Design review: a 75-residue minibinder against a cyclic phosphodiesterase-like protein

The site on this target, a cyclic phosphodiesterase-like protein from Shimia, sets a mixed chemical problem. An exposed strand offers its backbone for pairing, but its side chains alternate between greasy, small polar and positively charged. Beyond it runs a polar tail that ends in an acid, and nearby helices add a proline and more basic residues. A binder has to pair with the strand, cover the greasy patches and answer the charges all at once. The complexes described here are computer models, and every binding outcome is a prediction drawn from them, not a laboratory measurement.

Target sequence: MNTSADLFSLWLLLPPDVSKRLRQHINRLSELADSPRFEPHITIASDLTWEDCLEIEHKASILNCTQEDTLRFDRIAWGERYFQSIYLPVRLPAPIAALREEAFAKRDVQPDFPPHISVAYGAKKSPELGAPIAEIEDEFSGLQTAIGSFALVASSENRPISQWKILRTTSARIHNPD
Starting binder sequence: MAEKEEFDEELKTLRIEDEDGNIYVAILTDDGYLYMSADYDGDNDEFEDFDEKFKEIFAKAKKFFIDKGLLKAAA

The two are predicted to dock like this:
């Protein structure tokens, strides 16, 4: 591994109104769990070189995906890994799911975790989180929403979350309807 | 529109600059899709405002291409 190389990610964002709600919940859990704050997102590609990440970004910009393709949120879940701690699994539109699989193949790594939106990183289980988590479950479980934009990000497992930086946003493209 | 606009008819590309100097490039592809990109060099805590503005500018770009007769309005 090249420890001096910058690594990059591609995120799928939510529509601004959904992101605003998710951000509020992330910030609440951050205060209760003393965990970092971050922009809500679904990871499509992670820990890639600049060149590989640009290739995936380009493929995202030309996907045959319409604004009628939606995300579906599943029930909130708990994991034991730092970056899969408290999260909402999501069902991606098929073209985006395929792009995600291609991006993971560039790392020569089997995806060992399904698509999801984290609401907390590294959170320890505690009774005070029960009510906030129940509120997230009530608001988002089973929700269908439009996709947002794709974001090119300076982000990696080894970069402090406070140093993650969004570099560029690209809309999902819309078709010229009949 | 209050923002500065430049449109290239041959490339079907609309370039918009907002009052903060952000540059949005909207492209209508030959196969009939519209998309837009913008570089962001602001702070992370300002991204929410940028993302909201990005959506507003994209809606204006969509309207621009509809008004030019290059993109059809959704039914």
């Amino acid at each position: 591994m090249n420890t001096s190389a910058d690594l990059f990610s591609l995120w799928l964002l939510l529509p601004p109104d959904v992101s605003k709600r998710l951000r509020q919940h992330i910030n609440r859990l951050s205060e209760l769990a003393d965990s970092p704050r971050f922009e809500p997102h679904i990871t499509i590609a992670s820990d890639l070189t600049w060149e590989d990440c640009l290739e995936i970004e380009h493929k995202a910009s030309i996907l045959n995906c319409t604004q009628e393709d939606t995300l579906r949120f599943d029930r909130i879940a708990w994991g034991e890994r730092y970056f899969q701690s408290i999260y909402l699994p999501v069902r991606l539109p098929a073209p985006i799911a395929a792009l995600r699989e291609e991006a993971f193949a560039k790392r020569d790594v089997q995806p060992d975790f399904p698509p999801h939106i984290s609401v907390a990183y590294g959170a320890k289980k505690s009774p005070e989180l029960g009510a906030p988590i129940a509120e997230i479950e009530d608001e988002f479980s089973g929700l269908q929403t439009a996709i947002g934009s794709f974001a090119l990000v300076a982000s990696s497992e080894n970069r402090p979350i406070s140093q993650w930086k969004i570099l560029r946003t690209t809309s999902a493209r819309i078709h010229n309807p009949d | 529109m209050a923002e500065k606009e430049e449109f290239d008819e041959e490339l079907k590309t609309l370039r918009i600059e907002d009052e903060d100097g952000n540059i949005y490039v909207a492209i209508l592809t030959d196969d009939g899709y519209l998309y837009m990109s913008a570089d962001y060099d602001g702070d992370n805590d300002e991204f929410e405002d940028f993302d909201e503005k990005f959506k507003e500018i994209f809606a204006k770009a969509k309207k621009f291409f509809i008004d030019k007769g290059l993109l059809k309005a959704a039914a």

The starting binder lays its strand 4 (G32 to D39) along target residues R168 to N176, with backbone pairing at several points. Its helix 1 crosses above, placing F47, F54 and F58 on the target. D39 pairs with target R168, and E48 with target R23. This design is the first reference.

1. This variant carries Y33H/L34R/D39N/F58R. In the reference, Y33 lies against target R173, I174 and H175, L34 pairs backbone to backbone with I174, D39 forms a salt bridge with R168, and F58 covers S171 and I174. Taken together, the four changes appears to disfavor binding by a wide margin in the prediction, so the reference stays. The model settles on no reliable placement, which leaves no new contacts to read. The set removes one negative charge and adds two positive ones near target R168 and R173, so repulsion may contribute.

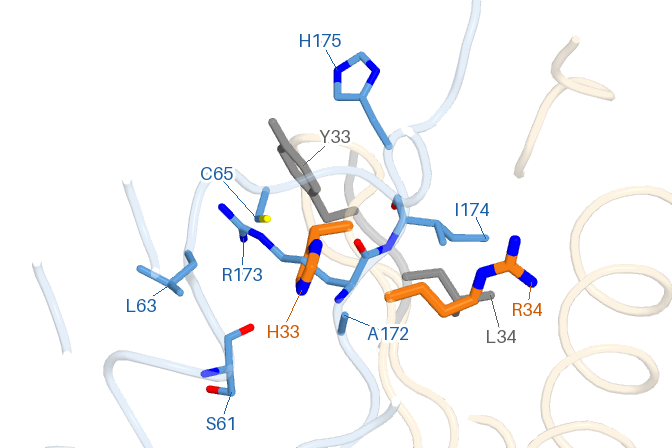
Close-up of Y33H and L34R near target R173, I174 and H175, with the old side chains gray, the new ones orange and the target's residues blue. Only one of the repeated predictions is pictured each time, with dashes for its possible hydrogen bonds; the text counts only contacts that most of the models share.

2. The next variant is G32S/Y33F/L34K/N44L. G32 and L34 on strand 4 pair through their backbones with target N176 and I174, Y33 rests on R173, I174 and H175, and the N44 side chain, at the start of helix 1, hydrogen-bonds to the backbone of W164. Outcome of the set: predicted to strongly destabilize the complex with the target, and the reference is kept. No dependable interface emerges for any of the four positions. L34K and N44L reverse the polarity at two contact points, which could be part of the cost, though the set can't be divided.

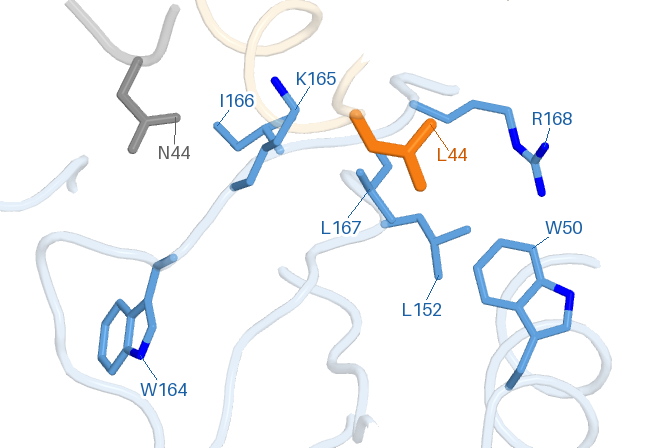
Close-up of N44L beside target W164, K165 and I166.

3. Here the changes are L34I/F54I/K55R/L70V. L34 pairs with the backbone of target I174. On helix 1, F54 covers T169, T170 and S171, while K55 lies against P16. L70, in the closing loop, reaches N176 through its own backbone. The combined change seems to hurt, and the predicted loss is large; the reference holds. The model offers no trustworthy pose to compare. Isoleucine lacks the aromatic face of F54, a possible factor, but the other three changes came with it.

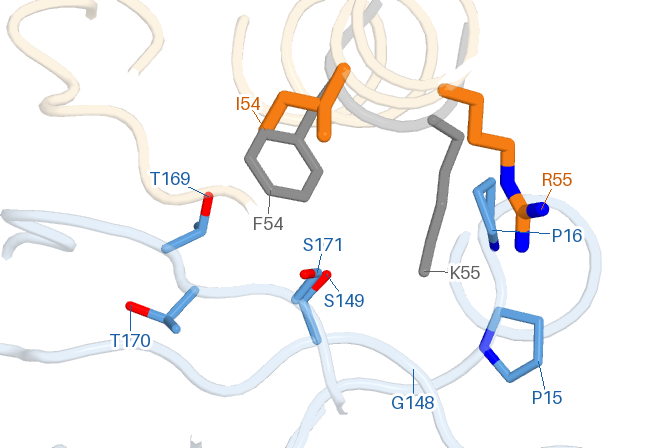
Close-up of F54I and K55R near target P16, T169, T170 and S171.

4. This variant combines D31E/L34F/S37Y/K62R. D31 forms a salt bridge with target R173, L34 pairs with I174, S37 hydrogen-bonds to T170 and sits against it, and K62, far along helix 1, lies on I174. Taken together, these changes appear to disfavor binding, a plain predicted loss, and the reference is unchanged. The modeled binder moves to a different place: Y37 now bonds to and rests on D74, also touching R75, F34 only grazes D112, and E31 and R62 hold nothing lasting. The added bulk at positions 34 and 37 may not suit the original site.

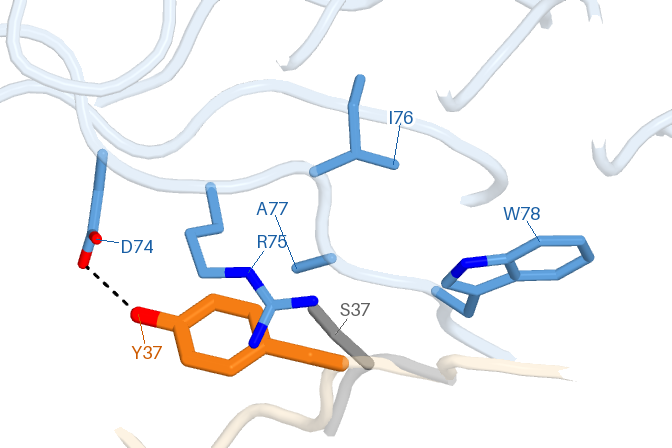
Close-up of S37Y with target D74 and R75.

5. A single change, M36I, is tested in the middle of strand 4. M36 meets target S171 only through its backbone, which is hydrogen-bonded there. Outcome of M36I: predicted to destabilize the complex with the target, and by a large amount, so methionine stays in the reference. No confident arrangement is left to inspect. The listed contacts don't explain this result, since isoleucine has the same backbone groups and is also greasy.

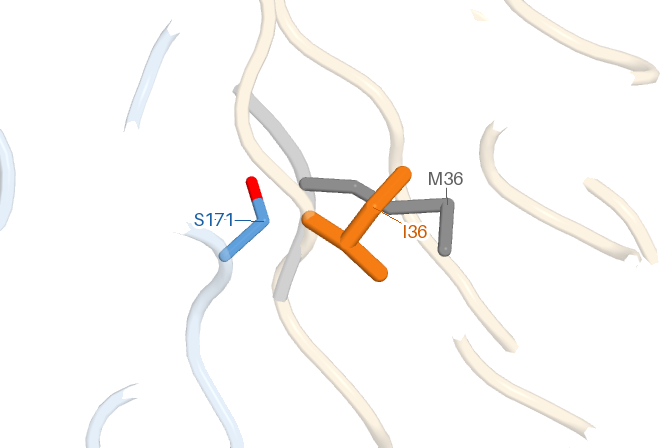
Close-up of M36I at target S171.

6. The set is D31N/S37N/Y40M/F47Y. D31 pairs with the charge of target R173, and S37 bonds to T170. Y40, just past strand 4, covers I166 and pairs by backbone with L167, while F47 on helix 1 covers L13, E39 and I166. The combination seems to hurt, with a large predicted drop, and the reference carries on. The modeled complex is too uncertain to show what the new residues do. The set gives up a negative charge facing R173 and an aromatic ring over I166; either loss might matter, and neither is isolated.

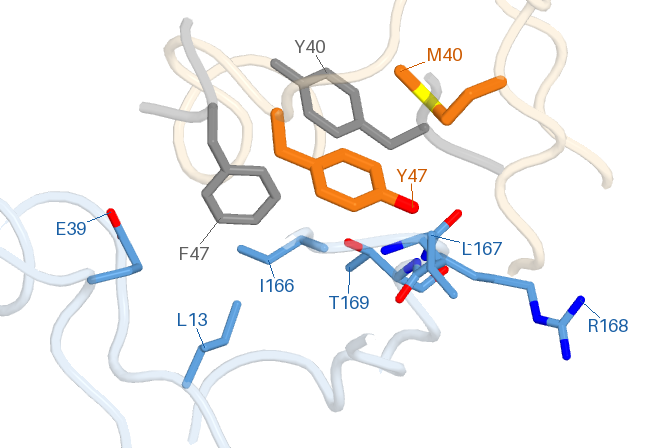
Close-up of F47Y and Y40M around target L13, E39, I166 and L167.

7. This variant brings S37A/F54L/L70F/L71V. S37 hydrogen-bonds to target T170, F54 covers T169, T170 and S171, L70 reaches N176 through its backbone, and L71 rests on N176. Taken as a group, the changes appear to disfavor binding, again with a large predicted loss, and the reference remains. The model gives no firm position for the binder. Alanine has no hydroxyl to bond with T170, and leucine has no aromatic ring, so the shared face of strand and helix may be weakened.

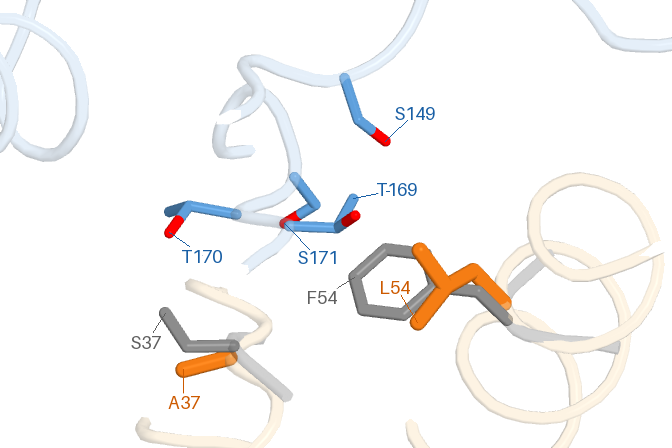
Close-up of F54L and S37A near target T169, T170 and S171.

8. D39P is made alone, at the end of strand 4, where D39 forms a salt bridge with target R168. Outcome of D39P: a large predicted destabilization of the complex with the target, so D39 is retained. No reliable contacts can be assigned to P39. Proline removes the negative charge and is also a poor fit for a strand, so this variant can't say which property counts more.

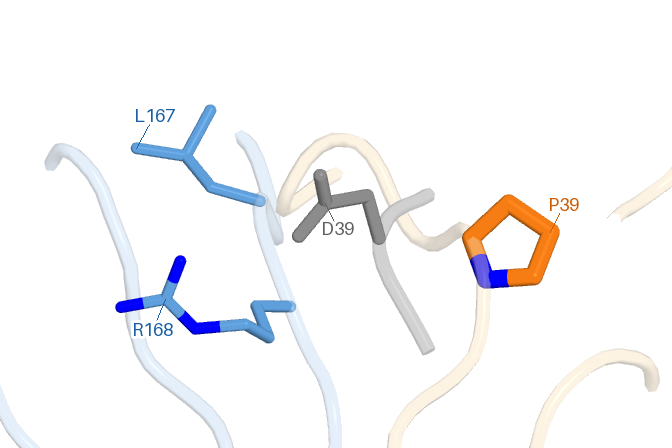
Close-up of D39P at target L167 and R168.

9. Y40H is also a single change. Y40 covers target I166 with its ring and pairs by backbone with L167. The Y40H change seems to hurt, and the model predicts a large loss; the reference keeps its tyrosine. The binder's placement becomes too unsure to describe H40. Histidine's ring is smaller and more polar than tyrosine's, which probably makes it a weaker cover for a greasy isoleucine.

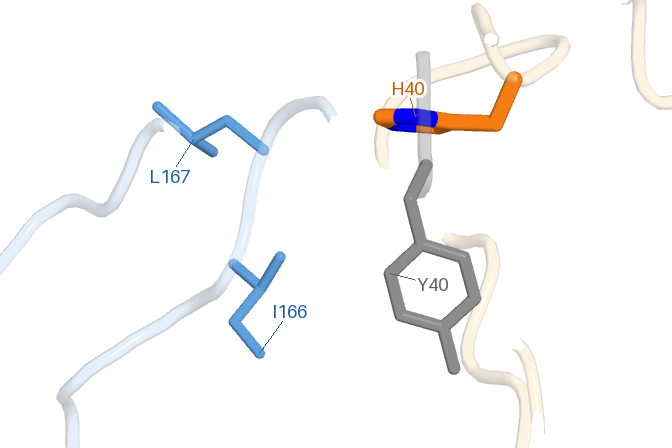
Close-up of Y40H at target I166 and L167.

10. This variant joins G32N/L34W/Y40F/A74L. G32 and L34 pair by backbone with target N176 and I174, Y40 covers I166 and pairs with L167, and A74, near the binder's end, makes only slight contact with P177. Taken together, the changes appear to disfavor binding, with a large predicted loss, and none is carried forward. The interface can't be resolved in the model. Every change except Y40F adds bulk, so crowding is possible, but the contacts don't identify a culprit.

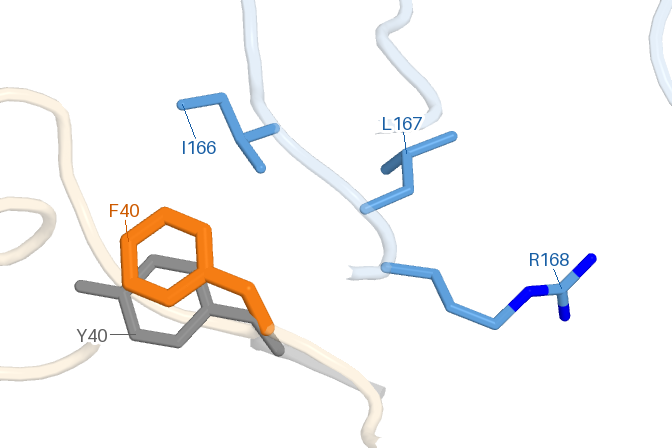
Close-up of Y40F near target I166, L167 and R168.

11. The set is D39F/Y40P/N44L/E48S. D39 and E48 form salt bridges with target R168 and R23, Y40 covers I166, and the N44 side chain bonds to the backbone of W164. Outcome of the set: predicted to destabilize the complex with the target by a large margin, leaving the reference in place. The modeled binder shifts to another surface, where F39 lies on L143, P40 on G142 and L44 on D74, while S48 finds no stable partner. Losing two acids that faced arginines plausibly loosens the hold on the original site.

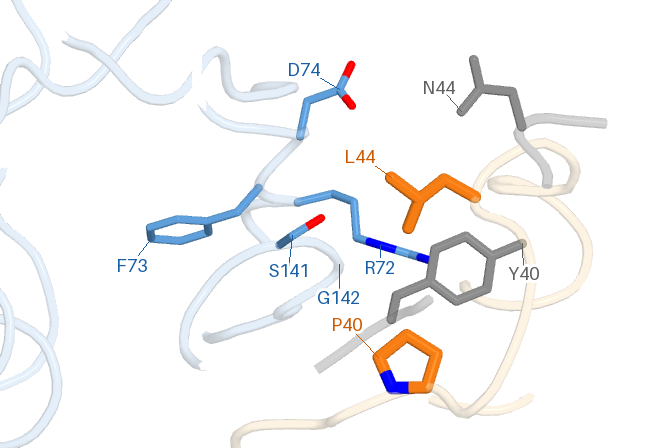
Close-up of N44L and Y40P near target D74 and G142.

12. Here S37L/F54L/F58Q/L71I are changed together. S37 bonds to target T170, F54 covers T169 to S171, F58 covers S171 and I174, and L71 rests on N176. The combination seems to hurt, with a large predicted loss, and the reference stands. No dependable pose is available for comparison. Two aromatic rings leave helix 1 at once, which may strip cover from the target strand, though S37L and L71I could also contribute.

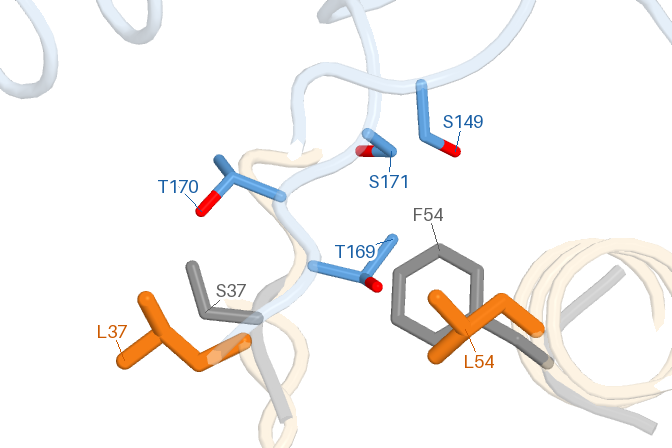
Close-up of S37L and F54L near target T169, T170 and S171.

13. F54H tests the middle of helix 1 by itself. F54 covers target T169, T170 and S171. Taken on its own, F54H appears to disfavor binding, and the predicted loss is large, so phenylalanine stays. H54 does gain a hydrogen bond to T169 and still touches it, but its contacts with T170 and S171 are gone; binder Y35 now reaches T170 instead. The likely reason is that a smaller, more polar ring gives less greasy cover, which one hydrogen bond doesn't repay.

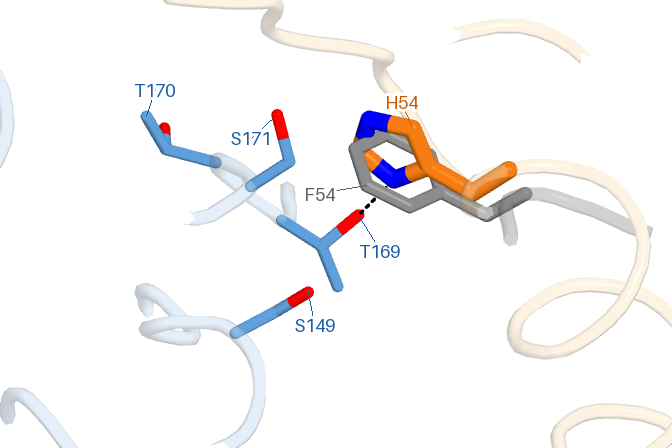
Close-up of F54H near target T169, T170 and S171.

14. K55W is a single change next door on helix 1, where K55 lies against target P16. Outcome of K55W: predicted to stabilize the complex with the target, a plain gain, and this variant becomes the new reference. W55 keeps P16 and adds G148, S149 and S171. Elsewhere, Y33 gains N64, and Y40 gains R168 and a hydrogen bond to T169. The model also loses the D31 salt bridge with R173, the N44 bond to W164 and F47's contact with L13. Tryptophan's broad aromatic surface probably covers this patch better than lysine can.

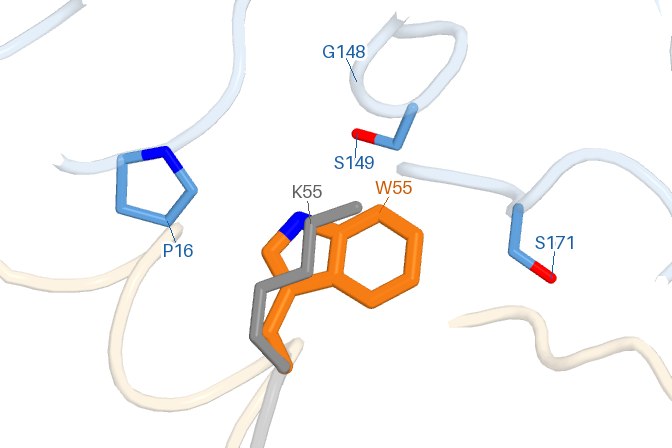
Close-up of K55W among target P16, G148, S149 and S171.

15. Built on K55W, this variant adds T13I/D51E/K62R/A74K. T13, on strand 2, has no lasting target contact, and in this reference neither do K62 and A74. D51 on helix 1 touches P16 and forms a salt bridge with R23, with the like charge of E39 close by. The combined change seems to help, a plain predicted gain, and all four join the reference. I13 still touches nothing, and E51 keeps the R23 bridge but not P16. R62 bonds to the backbone of P177 and covers P177 and D178. K74 bonds to Q67 and the backbone of N176, and forms a salt bridge with D178. L34 gains P177, S37 gains T170 and N44 regains W164, while Y40 loses R168 and T169. Positive side chains near acidic D178 offer a sensible explanation, but no single change earns the credit.

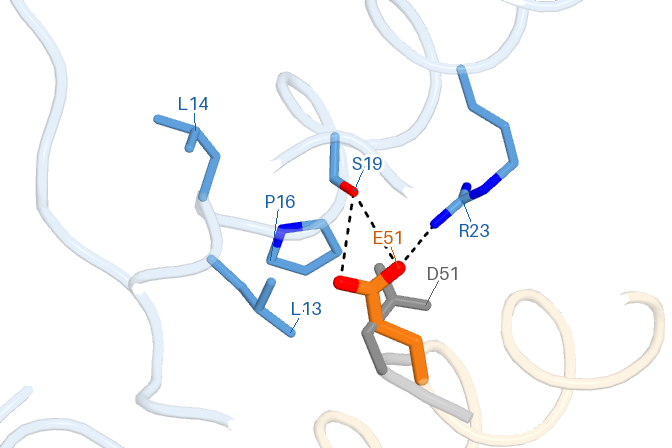
Close-up of D51E near target P16 and R23.

16. F58Y alters one residue of the updated reference, in which F58 covers target S171 and P177. Taken on its own, F58Y appears to be binding-neutral in the prediction, and it is not carried forward. Y58 keeps S171 but loses P177, and the model also drops the K72 backbone bond to N176 and the K74 salt bridge with D178. Tyrosine retains the aromatic ring, which may be why the change is tolerated.

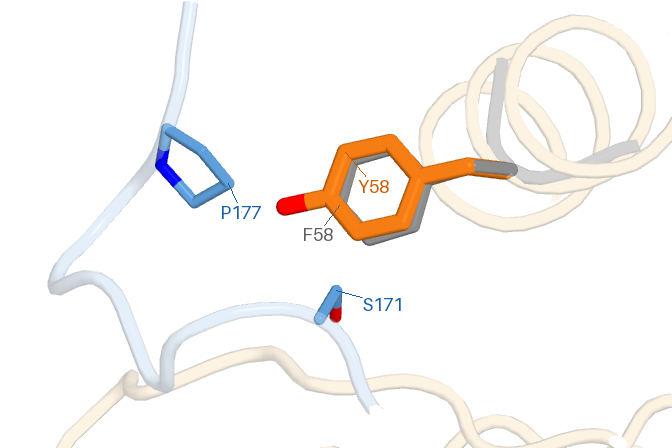
Close-up of F58Y at target S171 and P177.

17. K72E reverses a charge in the closing loop, where K72 bonds to target N176 through its backbone. Outcome of K72E: predicted to leave the complex with the target essentially unchanged, so the reference keeps lysine. E72 makes the same backbone bond. Since the side chain has no listed contact of its own, its charge probably matters little here.

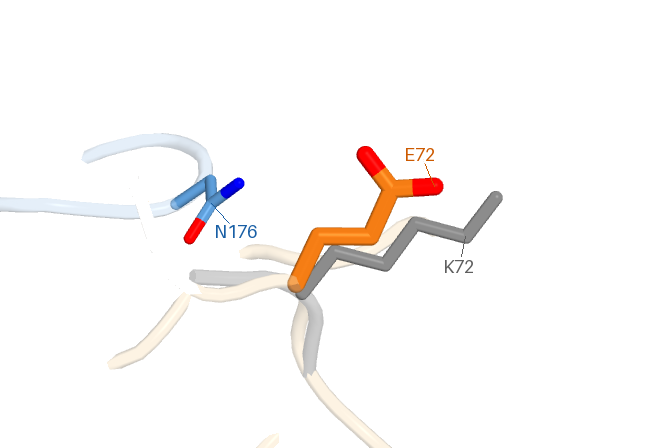
Close-up of K72E at target N176.

The best design overall is the variant from paragraph 15, which carries K55W/T13I/D51E/K62R/A74K. It is predicted to bind far better than the starting binder, and its modeled interface is confident.

Final binder sequence: MAEKEEFDEELKILRIEDEDGNIYVAILTDDGYLYMSADYDGDNDEFEDFEEKFWEIFAKARKFFIDKGLLKAKA

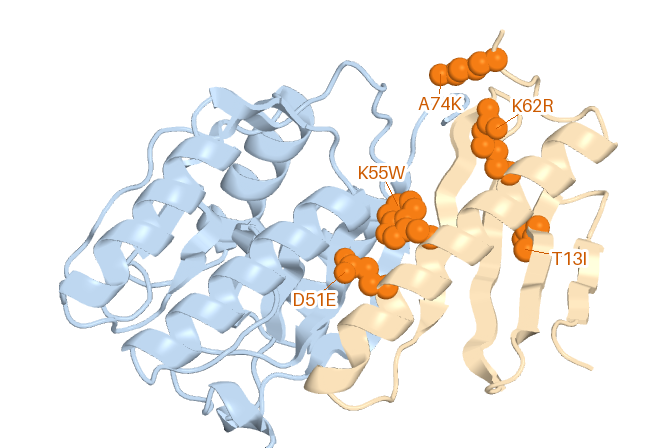
The whole final complex, with the target pale blue, the binder pale orange and the side chains that differ from the start shown as orange spheres.

What this target wants from a binder, as far as the predictions favor it, is a strand that pairs cleanly along R168 to N176 and a helix that covers it with aromatic rings. On the helix, position 54 favors phenylalanine: histidine fails there alone, and isoleucine and leucine appear only in losing sets. Position 55 favors tryptophan, over P16, G148 and S171. Position 58 accepts phenylalanine or tyrosine.

On the strand and just after it, keep Y40 over I166, since histidine alone is costly. Keep M36 too, although its contacts don't say why. D39 suits R168, and proline should be avoided there. E48 and an acid at position 51 both face R23. Serine at 37 bonds to T170, and G32, Y33 and L34 sit well as they are, but their replacements were only tried in groups, so the case for each is weaker.

At the target's tail, R62 and K74 answer D178 and the nearby backbone. They look useful, but their separate value is unknown. The side chain at 72 seems free to vary. The salt bridge from D31 to R173 looks dispensable, because the gain with K55W came despite its loss. Above all, the predictions advise against trading the helix's aromatic cover for smaller or more polar groups, and against giving up the acids that face the target's arginines.